The starting design was an antibody Fv, a paired heavy-chain and light-chain variable domain, set against a PARP-type domain-containing protein from Planctomycetia.

Target: MALIFHGQSTCSICGGILQKTDQIVAFAAFIADKGDPLWRYSDSAMHETCVEEWVFRDEFLARYESAREWFRRVQRQYPTLEALGAALHDGHIEYPEK

Starting design: VH: DVHLQESGPGLVKPSQSLSLTCYVTGYSITSRGHWTWIRQFPGNKLEWMGYISYEGYTNYNPSLKNRISITRDTSKNQFFLKLNSVTAEDTASYYCAANSRDGYLRLDYWGQGTTLTVSS VL: QIVLTQSPAIMSASPGEKVTLTCSASSTVNSPGVYWYQQKPGSSPKLWIYSASNLASGVPARFSGSGSGTSYSLTISSLEAEDGASYFCHQGQSYPMTFGGGTKLEIK

This is the structural model for those sequences.
């Protein structure tokens, strides 16, 4: 989840200051490629009203949900940190292509 | 060094569907980018029609949403425009375009354009 | 949607003159602002200025861009004959992406 410092942090869409009284949505990091057009919005916070009119809204939210579905699948398959660690070490985890 | 080239029929009858192909060379359409269709009407007005992303997500101008389809064939490195139920108002030059690797909103790459006329 | 208005639609100027083209938005264009395209007759549009003020590759230094919010401009400090073209502003941050109607710059 993105860290938010109210009165200092900015909305990644509009650049405006995020106030404690704003309706804010935050996203965990889910895009690793810095060359991705949407990388700058991954691990960021946004005003909810800015998201509603945003040109990339549907694409971004669909990609975020896809990443969350992959994470939930991995958690079900490897429900403990030990099981997950062993699977990563052995190369058994198939990362999402995106 | 990305190159885009449009191809299409030039003339379409009213009520039929317009179909265009964008041939892309020098870059894979699955690597990055928003693979975009833009048209220019007589009188020079430009209209963004929509895109297909490198991951296959589509986004369409709401004015066209019920008539437009953008698809791709990743094995041929091509993407396509289909516009249903055309009228004379769809007469325009059609461009394919794409953003650079460095920017998400800048359209650095444009095809030469192809003119499509809708006429009886 | 954000309507971008460019006035005048046609502008004439002589070589050596300073020229300013304007682009007004019906509501705030979010950071990084508008993009400008140059189009010559018979050719496709070409990216000219990005993020309101940055020159695209190969664009002469006599061009500059400025503005924020609802008011943007493209300036040519000393017009040259090769600058005759149509210039379009564009915003892509708000759905749907929109273009201005363009200003055709004619060289006297």
């Amino acid at each position: 989840m993105a860290l938010i410092f109210h009165g200092q942090s900015t909305c990644s869409i509009c650049g405006g200051i995020l106030q404690k009284t704003d309706q804010i949505v935050a996203f965990a990091a889910f895009i690793a490629d810095k060359g991705d057009p949407l990388w700058r919005y991954s691990d960021s916070a946004m005003h909810e009203t800015c998201v509603e009119e945003w040109v990339f809204r549907d694409e971004f939210l669909a990609r975020y949900e896809s990443a969350r579905e992959w994470f939930r699948r991995v958690q079900r398959q490897y429900p403990t940190l030990e099981a997950l660690g062993a699977a990563l070490h052995d190369g058994h985890i198939e990362y999402p292509e995106k | 060094d990305v190159h885009l080239q449009e191809s299409g029929p030039g003339l379409v009858k009213p009520s039929q569907s317009l179909s265009l192909t964008c041939y892309v060379t020098g870059y894979s359409i699955t690597s990055r980018g928003h693979w975009t269709w833009i048209r220019q009407f007589p009188g020079n007005k430009l209209e963004w029609m929509g895109y297909i992303s490198y991951e296959g997500y589509t986004n369409y101008n709401p004015s066209l949403k019920n008539r437009i389809s953008i698809t791709r064939d990743t094995s041929k490195n091509q993407f396509f425009l289909k516009l249903n139920s055309v009228t004379a108002e769809d007469t325009a030059s059609y461009y394919c375009a794409a953003n650079s690797r460095d920017g998400y909103l800048r359209l650095d790459y444009w095809g030469q354009g192809t003119t499509l006329t809708v006429s009886s | 949607q954000i309507v971008l208005t460019q006035s005048p639609a046609i502008m004439s100027a002589s070589p050596g003159e300073k020229v300013t083209l304007t682009c007004s938005a019906s509501s705030t264009v979010n950071s990084p602002g508008v993009y400008w395209y140059q189009q010559k007759p018979g050719s496709s549009p070409k990216l000219w200025i990005y993020s309101a003020s940055n020159l695209a590759s190969g664009v002469p230094a006599r061009f500059s861009g400025s503005g924020s919010g609802t008011s943007y401009s493209l300036t040519i400090s000393s017009l040259e004959a090769e600058d005759g073209a149509s210039y379009f502003c564009h915003q892509g941050q708000s759905y749907p992406m929109t273009f201005g109607g363009g200003t055709k710059l004619e060289i006297k």

All structures and binding effects here were predicted by scoring modelled interfaces, and none was measured. Numbering runs sequentially along each chain.

The Fv sat over the target's Val55 and Phe56 loop and the adjoining helix bearing Glu59, Ala62 and Arg63. Heavy-chain His34 and Tyr51 packed against Phe56 and hydrogen-bonded to Glu59, while heavy-chain Tyr54, Glu55 and Tyr57 gathered around Arg63. Light-chain CDR-L3 made backbone hydrogen bonds with the target's Glu53 and Val55. Each variant was built on, and compared with, the best design so far, called the parent.

## Variant 1: heavy-chain Y54L

With heavy-chain Y54L engineered in, the target was predicted to find the antibody a looser partner. In the parent, this CDR-H2 tyrosine packed on the target's Asp36 and hydrogen-bonded to both Asp36 and Arg63. The variant could not be placed reliably, but leucine has no polar group to offer these charged residues, which may explain the loss.

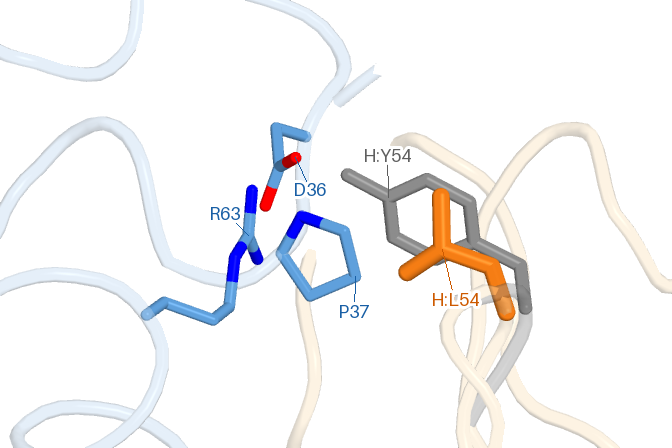
Heavy-chain Y54L overlaid on the parent's pose, with the old side chain gray, the new one orange, and target Asp36, Pro37 and Arg63 blue. Each close-up shows one of several predicted models, with close polar atoms joined by dashes; the text goes by what most predictions agree on, which may be fewer bonds.

## Variant 2: heavy-chain H34F, Y54R and L105I

Introducing heavy-chain H34F, Y54R and L105I was predicted to lower binding. No dependable pose emerged. Phenylalanine could not keep His34's hydrogen bond to the target's Glu59, arginine risked repelling target Arg63, and isoleucine reshaped a CDR-H3 side chain that had rested on Phe56. Any of these could have contributed.

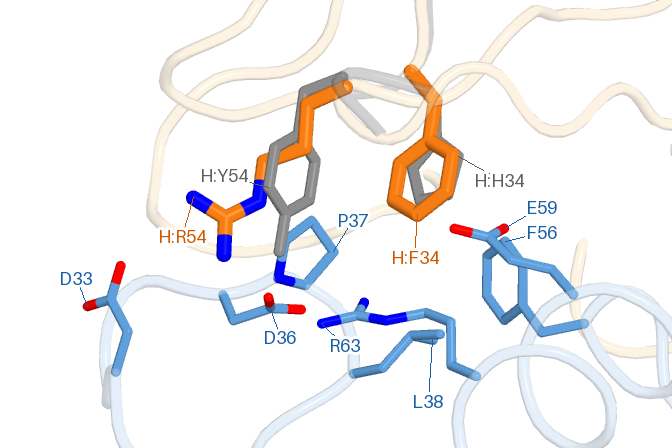
Heavy-chain Y54R and H34F overlaid on the parent's pose, near target Asp36, Phe56, Glu59 and Arg63.

## Variant 3: heavy-chain Y54F

For heavy-chain Y54F, the predicted verdict was unfavorable. The binding mode became uncertain, although phenylalanine keeps the ring and lacks only the hydroxyl. Together with Y54L, this suggested that Tyr54's hydrogen bonds to the target's Asp36 and Arg63 mattered beyond its hydrophobic bulk.

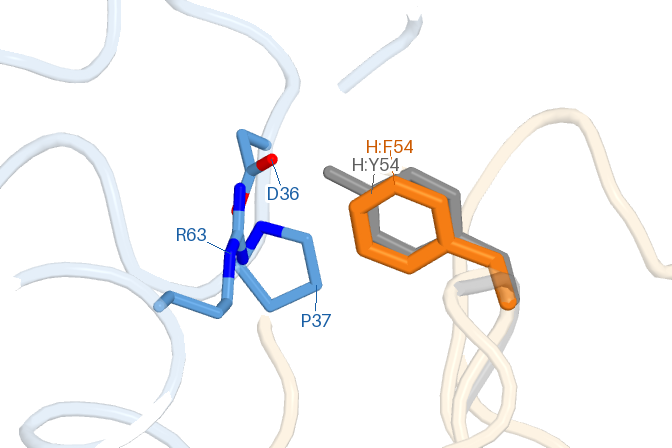
Heavy-chain Y54F overlaid on the parent's pose beside target Asp36, Pro37 and Arg63.

## Variant 4: heavy-chain S53K

Heavy-chain S53K was expected to make the antibody a looser partner. Ser53, in CDR-H2, only grazed the target's Glu59. Lysine might in principle pair with that acid, but the model found no convincing placement. Perhaps the long side chain lacked room, or its charge came too near target Arg63.

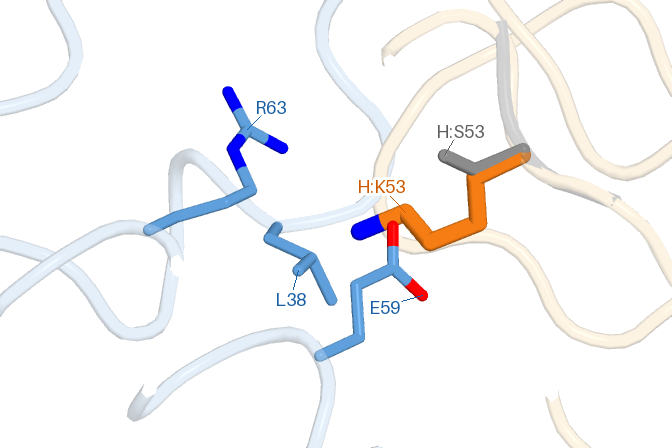
Heavy-chain S53K overlaid on the parent's pose near target Leu38, Glu59 and Arg63.

## Variant 5: heavy-chain H34S and Y51R, light-chain S94D

Introducing heavy-chain H34S and Y51R with light-chain S94D lowered predicted binding. The pose was unresolved. The heavy-chain changes removed rings that had packed on the target's Phe56 and bonded to Glu59, while the light-chain change put an acid near target Glu53. Lost packing and charge repulsion were both plausible causes.

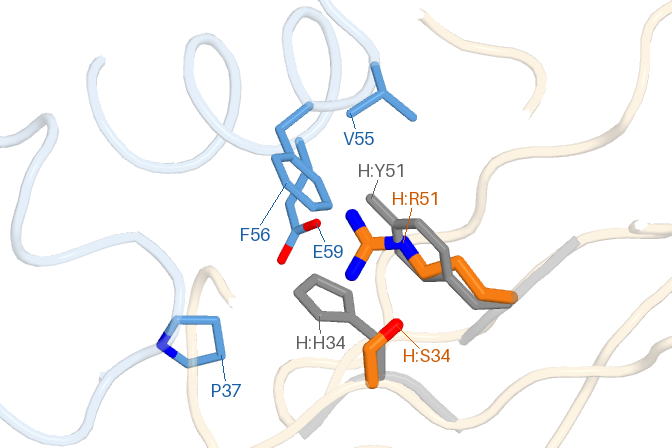
Heavy-chain Y51R and H34S overlaid on the parent's pose, with target Pro37, Val55, Phe56 and Glu59.

## Variant 6: light-chain Q93M

For light-chain Q93M, the computed verdict was favorable. Gln93, in CDR-L3, had held the target's Val55 through a backbone-to-backbone hydrogen bond. Methionine kept that bond and added packing against target Ile13. A flexible, nonpolar side chain probably suited this hydrophobic neighborhood better than an amide. This variant became the parent.

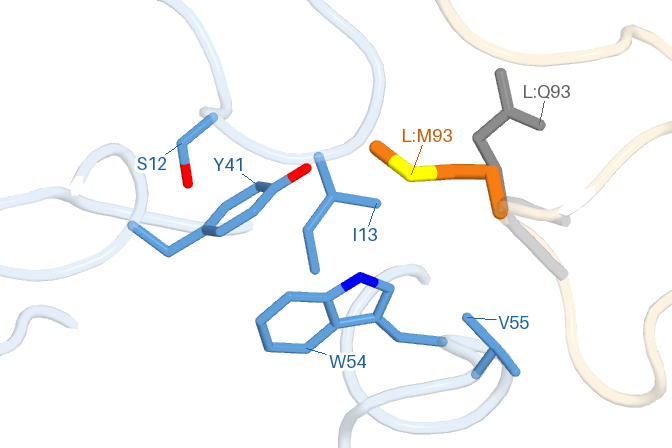
Light-chain Q93M among target Ser12, Ile13, Tyr41, Trp54 and Val55.

## Variant 7: heavy-chain S53K

With heavy-chain S53K built into the new parent, the target was predicted to find it a much looser partner. Serine's faint contact with target Glu59 again gave way to an uncertain pose. The light-chain methionine evidently did not make lysine acceptable here.

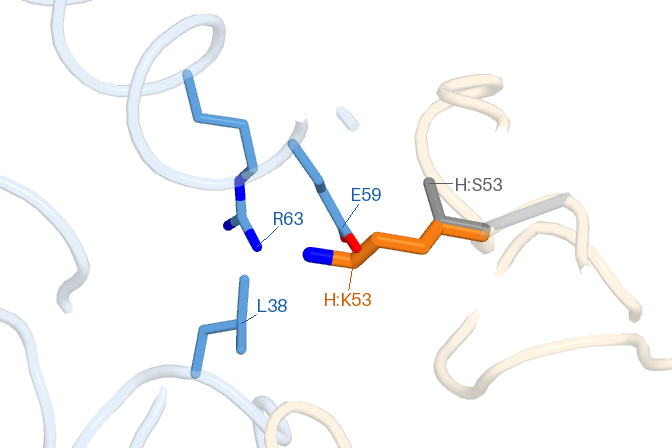
Heavy-chain S53K overlaid on the new parent's pose near target Leu38, Glu59 and Arg63.

## Variant 8: heavy-chain T30Q, G33Y and E55D

Introducing heavy-chain T30Q, G33Y and E55D was predicted to lower binding sharply. In CDR-H1, Thr30 and Gly33 had only brushed the target's Lys98 and Pro37, respectively, whereas Glu55 formed a salt bridge with target Arg63. The shorter aspartate may have reached poorly, or tyrosine may have crowded the glycine's place. With no trustworthy model, the causes stayed entangled.

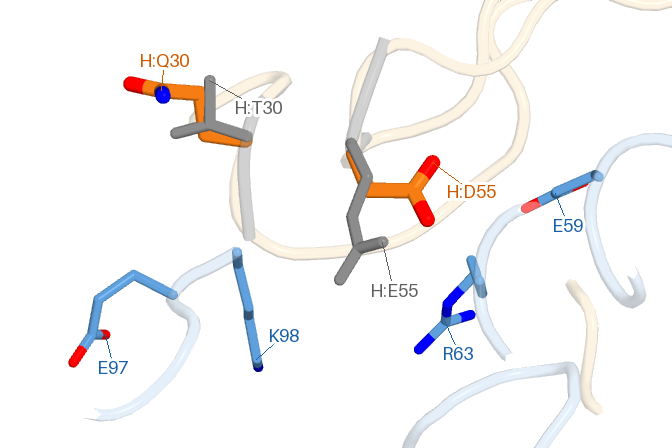
Heavy-chain E55D and T30Q overlaid on the parent's pose, with target Glu59, Arg63, Glu97 and Lys98.

## Variant 9: light-chain M97F

Light-chain M97F drew a strongly unfavorable predicted verdict. Met97, in CDR-L3, had packed against the target's Val55, and the variant had no well-defined pose. Both side chains are hydrophobic, so shape was the likelier problem: methionine can bend into spaces that a rigid ring cannot.

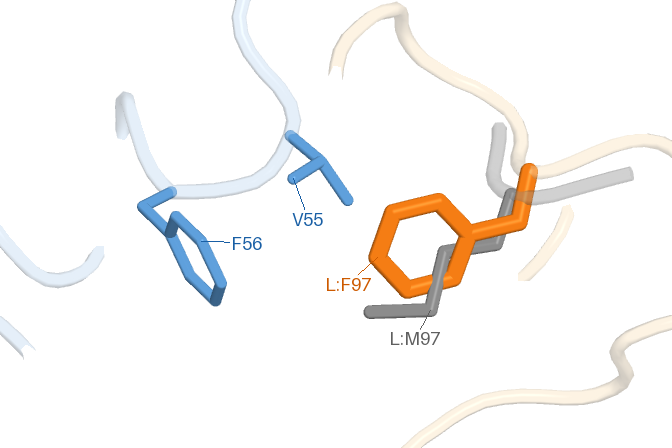
Light-chain M97F beside target Val55 and Phe56.

## Variant 10: heavy-chain S31I, S53G and Y54F

With heavy-chain S31I, S53G and Y54F, the antibody was expected to be a far looser partner. Ser31 had made no lasting target contact and Ser53 very little, while Tyr54 bonded to the target's Asp36 and Arg63. The variant could not be positioned with confidence. Y54F had already fared badly alone, making it a suspect, though the other changes could have added to the loss.

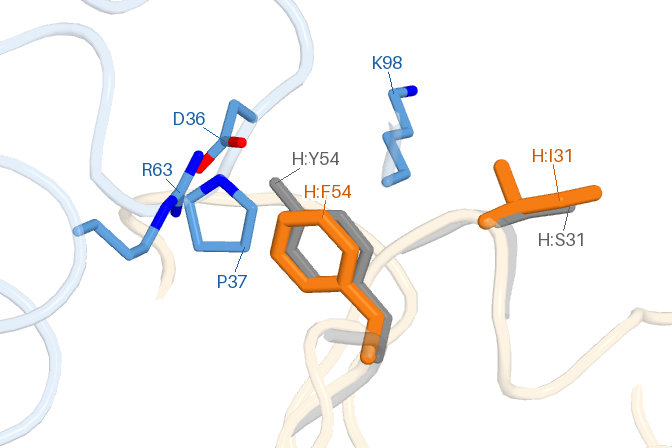
Heavy-chain Y54F and S31I overlaid on the parent's pose, with target Asp36, Pro37, Arg63 and Lys98.

## Variant 11: heavy-chain S53Y

Introducing heavy-chain S53Y greatly lowered predicted binding. A large ring replaced the serine at the edge of target Glu59, and no reliable arrangement was found. Since charged lysine and neutral tyrosine both fared poorly, limited space seemed the simplest explanation. A residue with little contact does not necessarily have room to grow.

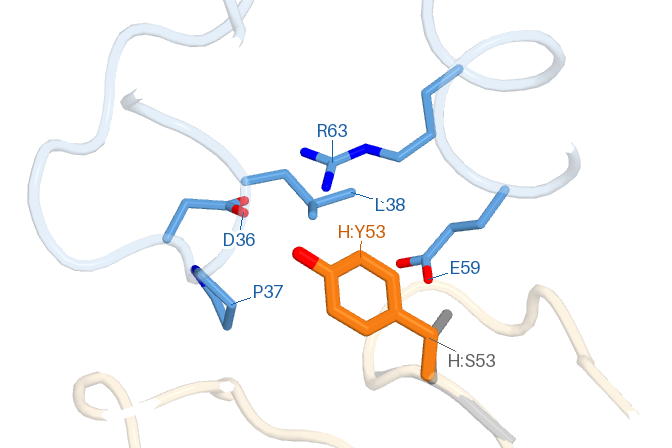
Heavy-chain S53Y overlaid on the parent's pose among target Asp36, Pro37, Leu38, Glu59 and Arg63.

## Variant 12: heavy-chain Y51F

For heavy-chain Y51F, the modelled verdict was unfavorable. The CDR-H2 ring still packed on the target's Phe56 but lost its packing and hydrogen bond with Glu59. Heavy-chain Ser53 picked up a bond to Glu59, while light-chain Met93 lost touch with target Ile13. The serine's new bond apparently did not make up for these losses.

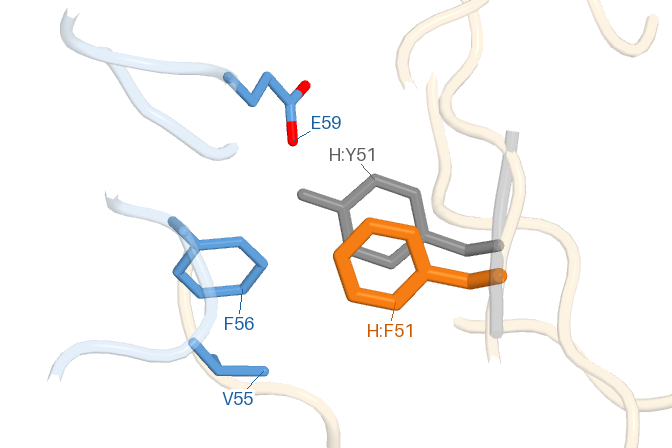
Heavy-chain Y51F next to target Val55, Phe56 and Glu59.

## Variant 13: heavy-chain D102S

With heavy-chain D102S engineered in, the target was predicted to find the antibody a much looser partner. Asp102 had no steady contact with the target and the variant's pose was indeterminate, so the contacts did not explain the result. The aspartate may have helped to shape CDR-H3.

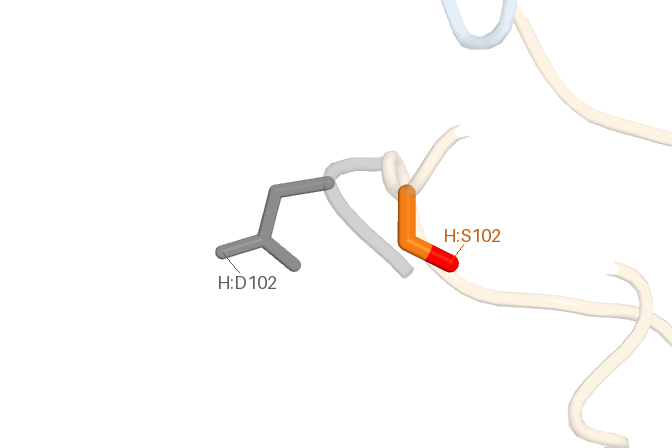
Heavy-chain D102S, with no target residue near enough to be drawn.

## Variant 14: heavy-chain E55Y and R101S, light-chain Y95F

Introducing heavy-chain E55Y and R101S with light-chain Y95F left predicted binding about the same. Tyr55 gave up the glutamate's salt bridge to target Arg63, instead packing on Arg63 and Glu97 and hydrogen-bonding to Glu97. Ser101, like the arginine before it, only skimmed the target. Light-chain Phe95 kept the backbone bond to target Glu53 but lost the packing on Val55. Gains and losses may have cancelled, and the parent was retained.

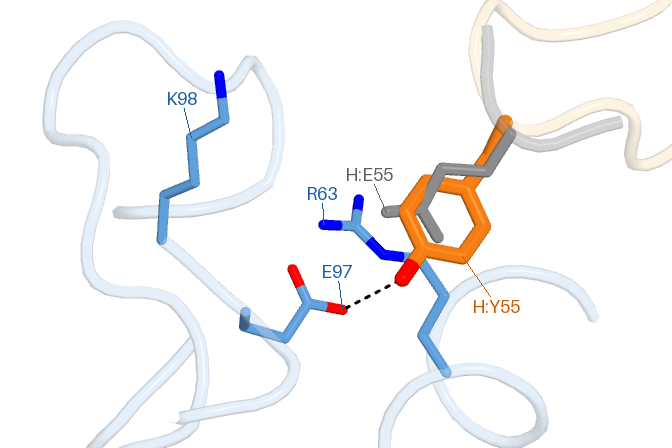
Heavy-chain E55Y with target Arg63, Glu97 and Lys98.

## Variant 15: heavy-chain Y57R and Y104F, light-chain Y95S

For heavy-chain Y57R and Y104F with light-chain Y95S, the predicted verdict was strongly unfavorable. Tyr57 had lain along the target's helix at Glu59, Ala62 and Arg63, Tyr104 had hydrogen-bonded to target Arg40, and light-chain Tyr95 had packed on Val55. Each replacement removed a ring or a hydroxyl, and without a credible pose none could be singled out.

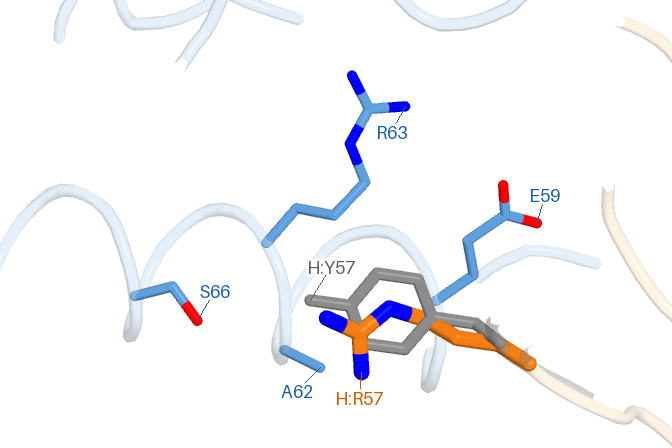
Heavy-chain Y57R beside target Glu59, Ala62, Arg63 and Ser66.

## Variant 16: heavy-chain Y51D

Heavy-chain Y51D was expected to make the antibody a far looser partner. The model could not settle on a placement. Aspartate removed the ring that had packed on the target's Phe56 and brought a negative charge toward Glu59. The milder loss with phenylalanine suggested that this position benefited from both ring and hydroxyl.

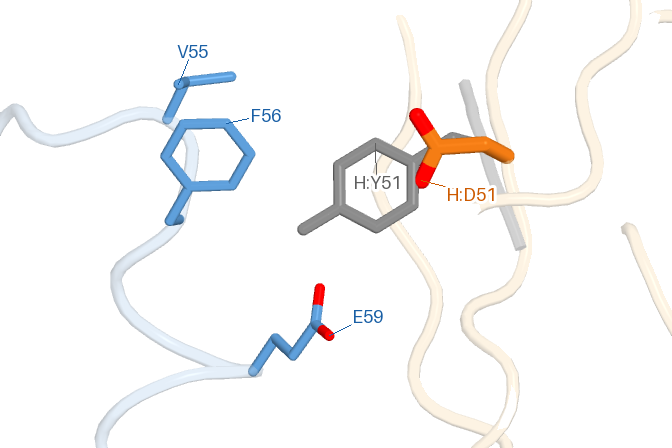
Heavy-chain Y51D near target Val55, Phe56 and Glu59.

## Variant 17: heavy-chain E55Y

Introducing heavy-chain E55Y alone was predicted to raise binding. Glutamate's salt bridge to target Arg63 and packing on Lys98 gave way to ring packing on Arg63 and Glu97, with a hydrogen bond to Glu97. Heavy-chain Ser53 also gained a bond to target Glu59 and heavy-chain Tyr54 packed on Pro37, although light-chain Met93 lost Ile13.

An exposed salt bridge competes with water, and tyrosine's broad face and hydroxyl probably offered more. The result also implied that one or both companion changes in variant 14 had masked a benefit. This variant became the parent.

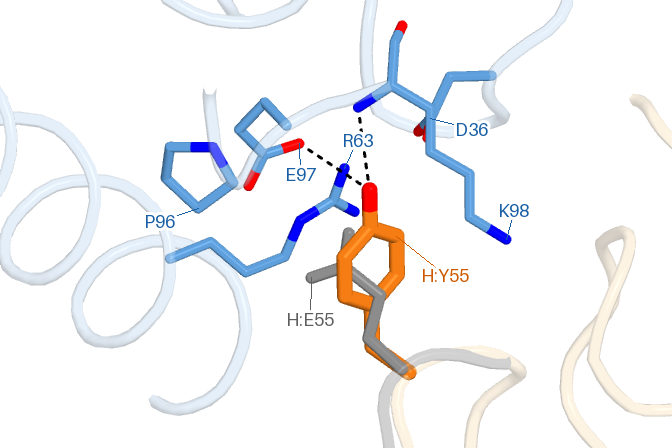
Heavy-chain E55Y among target Asp36, Arg63, Pro96, Glu97 and Lys98.

## Variant 18: heavy-chain H34Y, light-chain N30S and S94M

For heavy-chain H34Y with light-chain N30S and S94M, the computed verdict was favorable. Tyr34 kept histidine's packing on the target's Pro37 and Phe56 and its hydrogen bond to Glu59, and added packing on Glu59. Heavy-chain Tyr51 switched its hydrogen bond from Glu59 to the backbone of target Val55.

Light-chain Ser30 still packed on target Cys14, and its neighbor Ser31 gained a backbone-to-backbone bond there. Light-chain Met94 packed on target Glu53 and Trp54, where serine had made only glancing contact. The fuller fit plausibly explained the gain, though no change was tested alone. All three were kept.

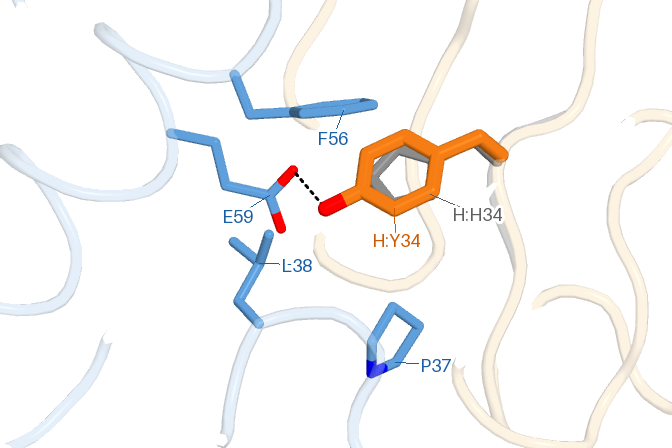
Heavy-chain H34Y with target Pro37, Leu38, Phe56 and Glu59.

## The final design

Variant 18 was the best overall, carrying heavy-chain H34Y and E55Y and light-chain N30S, Q93M and S94M. It was predicted to bind far better than the starting design, with moderate confidence in the modelled interface.

Final design: VH: DVHLQESGPGLVKPSQSLSLTCYVTGYSITSRGYWTWIRQFPGNKLEWMGYISYYGYTNYNPSLKNRISITRDTSKNQFFLKLNSVTAEDTASYYCAANSRDGYLRLDYWGQGTTLTVSS VL: QIVLTQSPAIMSASPGEKVTLTCSASSTVSSPGVYWYQQKPGSSPKLWIYSASNLASGVPARFSGSGSGTSYSLTISSLEAEDGASYFCHQGMMYPMTFGGGTKLEIK

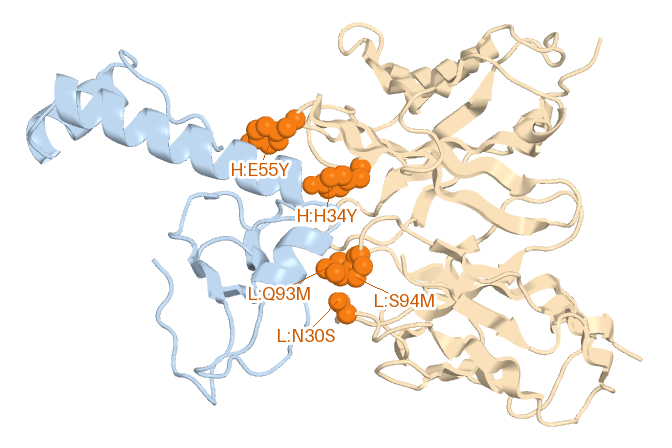
The whole final complex, with the target pale blue, the binder pale orange and side chains that differ from the start as orange spheres.

## What this target wants

The predictions favored aromatic side chains that also hydrogen-bond on the heavy-chain side. Tyrosines at 34 and 51 surrounded the target's Phe56 and Glu59, Tyr54 linked Asp36 to Arg63, Tyr55 reached Arg63 and Glu97, and Tyr57 lay along the helix. Single changes supported tyrosine most directly at 51, 54 and 55. A small serine suited heavy-chain position 53.

On the light-chain side, the predictions favored flexible hydrophobic residues around the target's Trp54 and Val55, with CDR-L3's backbone bonds to Glu53 and Val55 preserved. That meant methionine at 93, which ended up against target Tyr41, at 97 and, less certainly, at 94, alongside Tyr95.

The modelled outcomes argued against removing the hydroxyl from heavy-chain Tyr51 or Tyr54, placing an acid at heavy-chain 51, enlarging heavy-chain Ser53, or putting a rigid ring at light-chain 97. They also favored keeping heavy-chain Asp102, even though it made no steady contact with the target.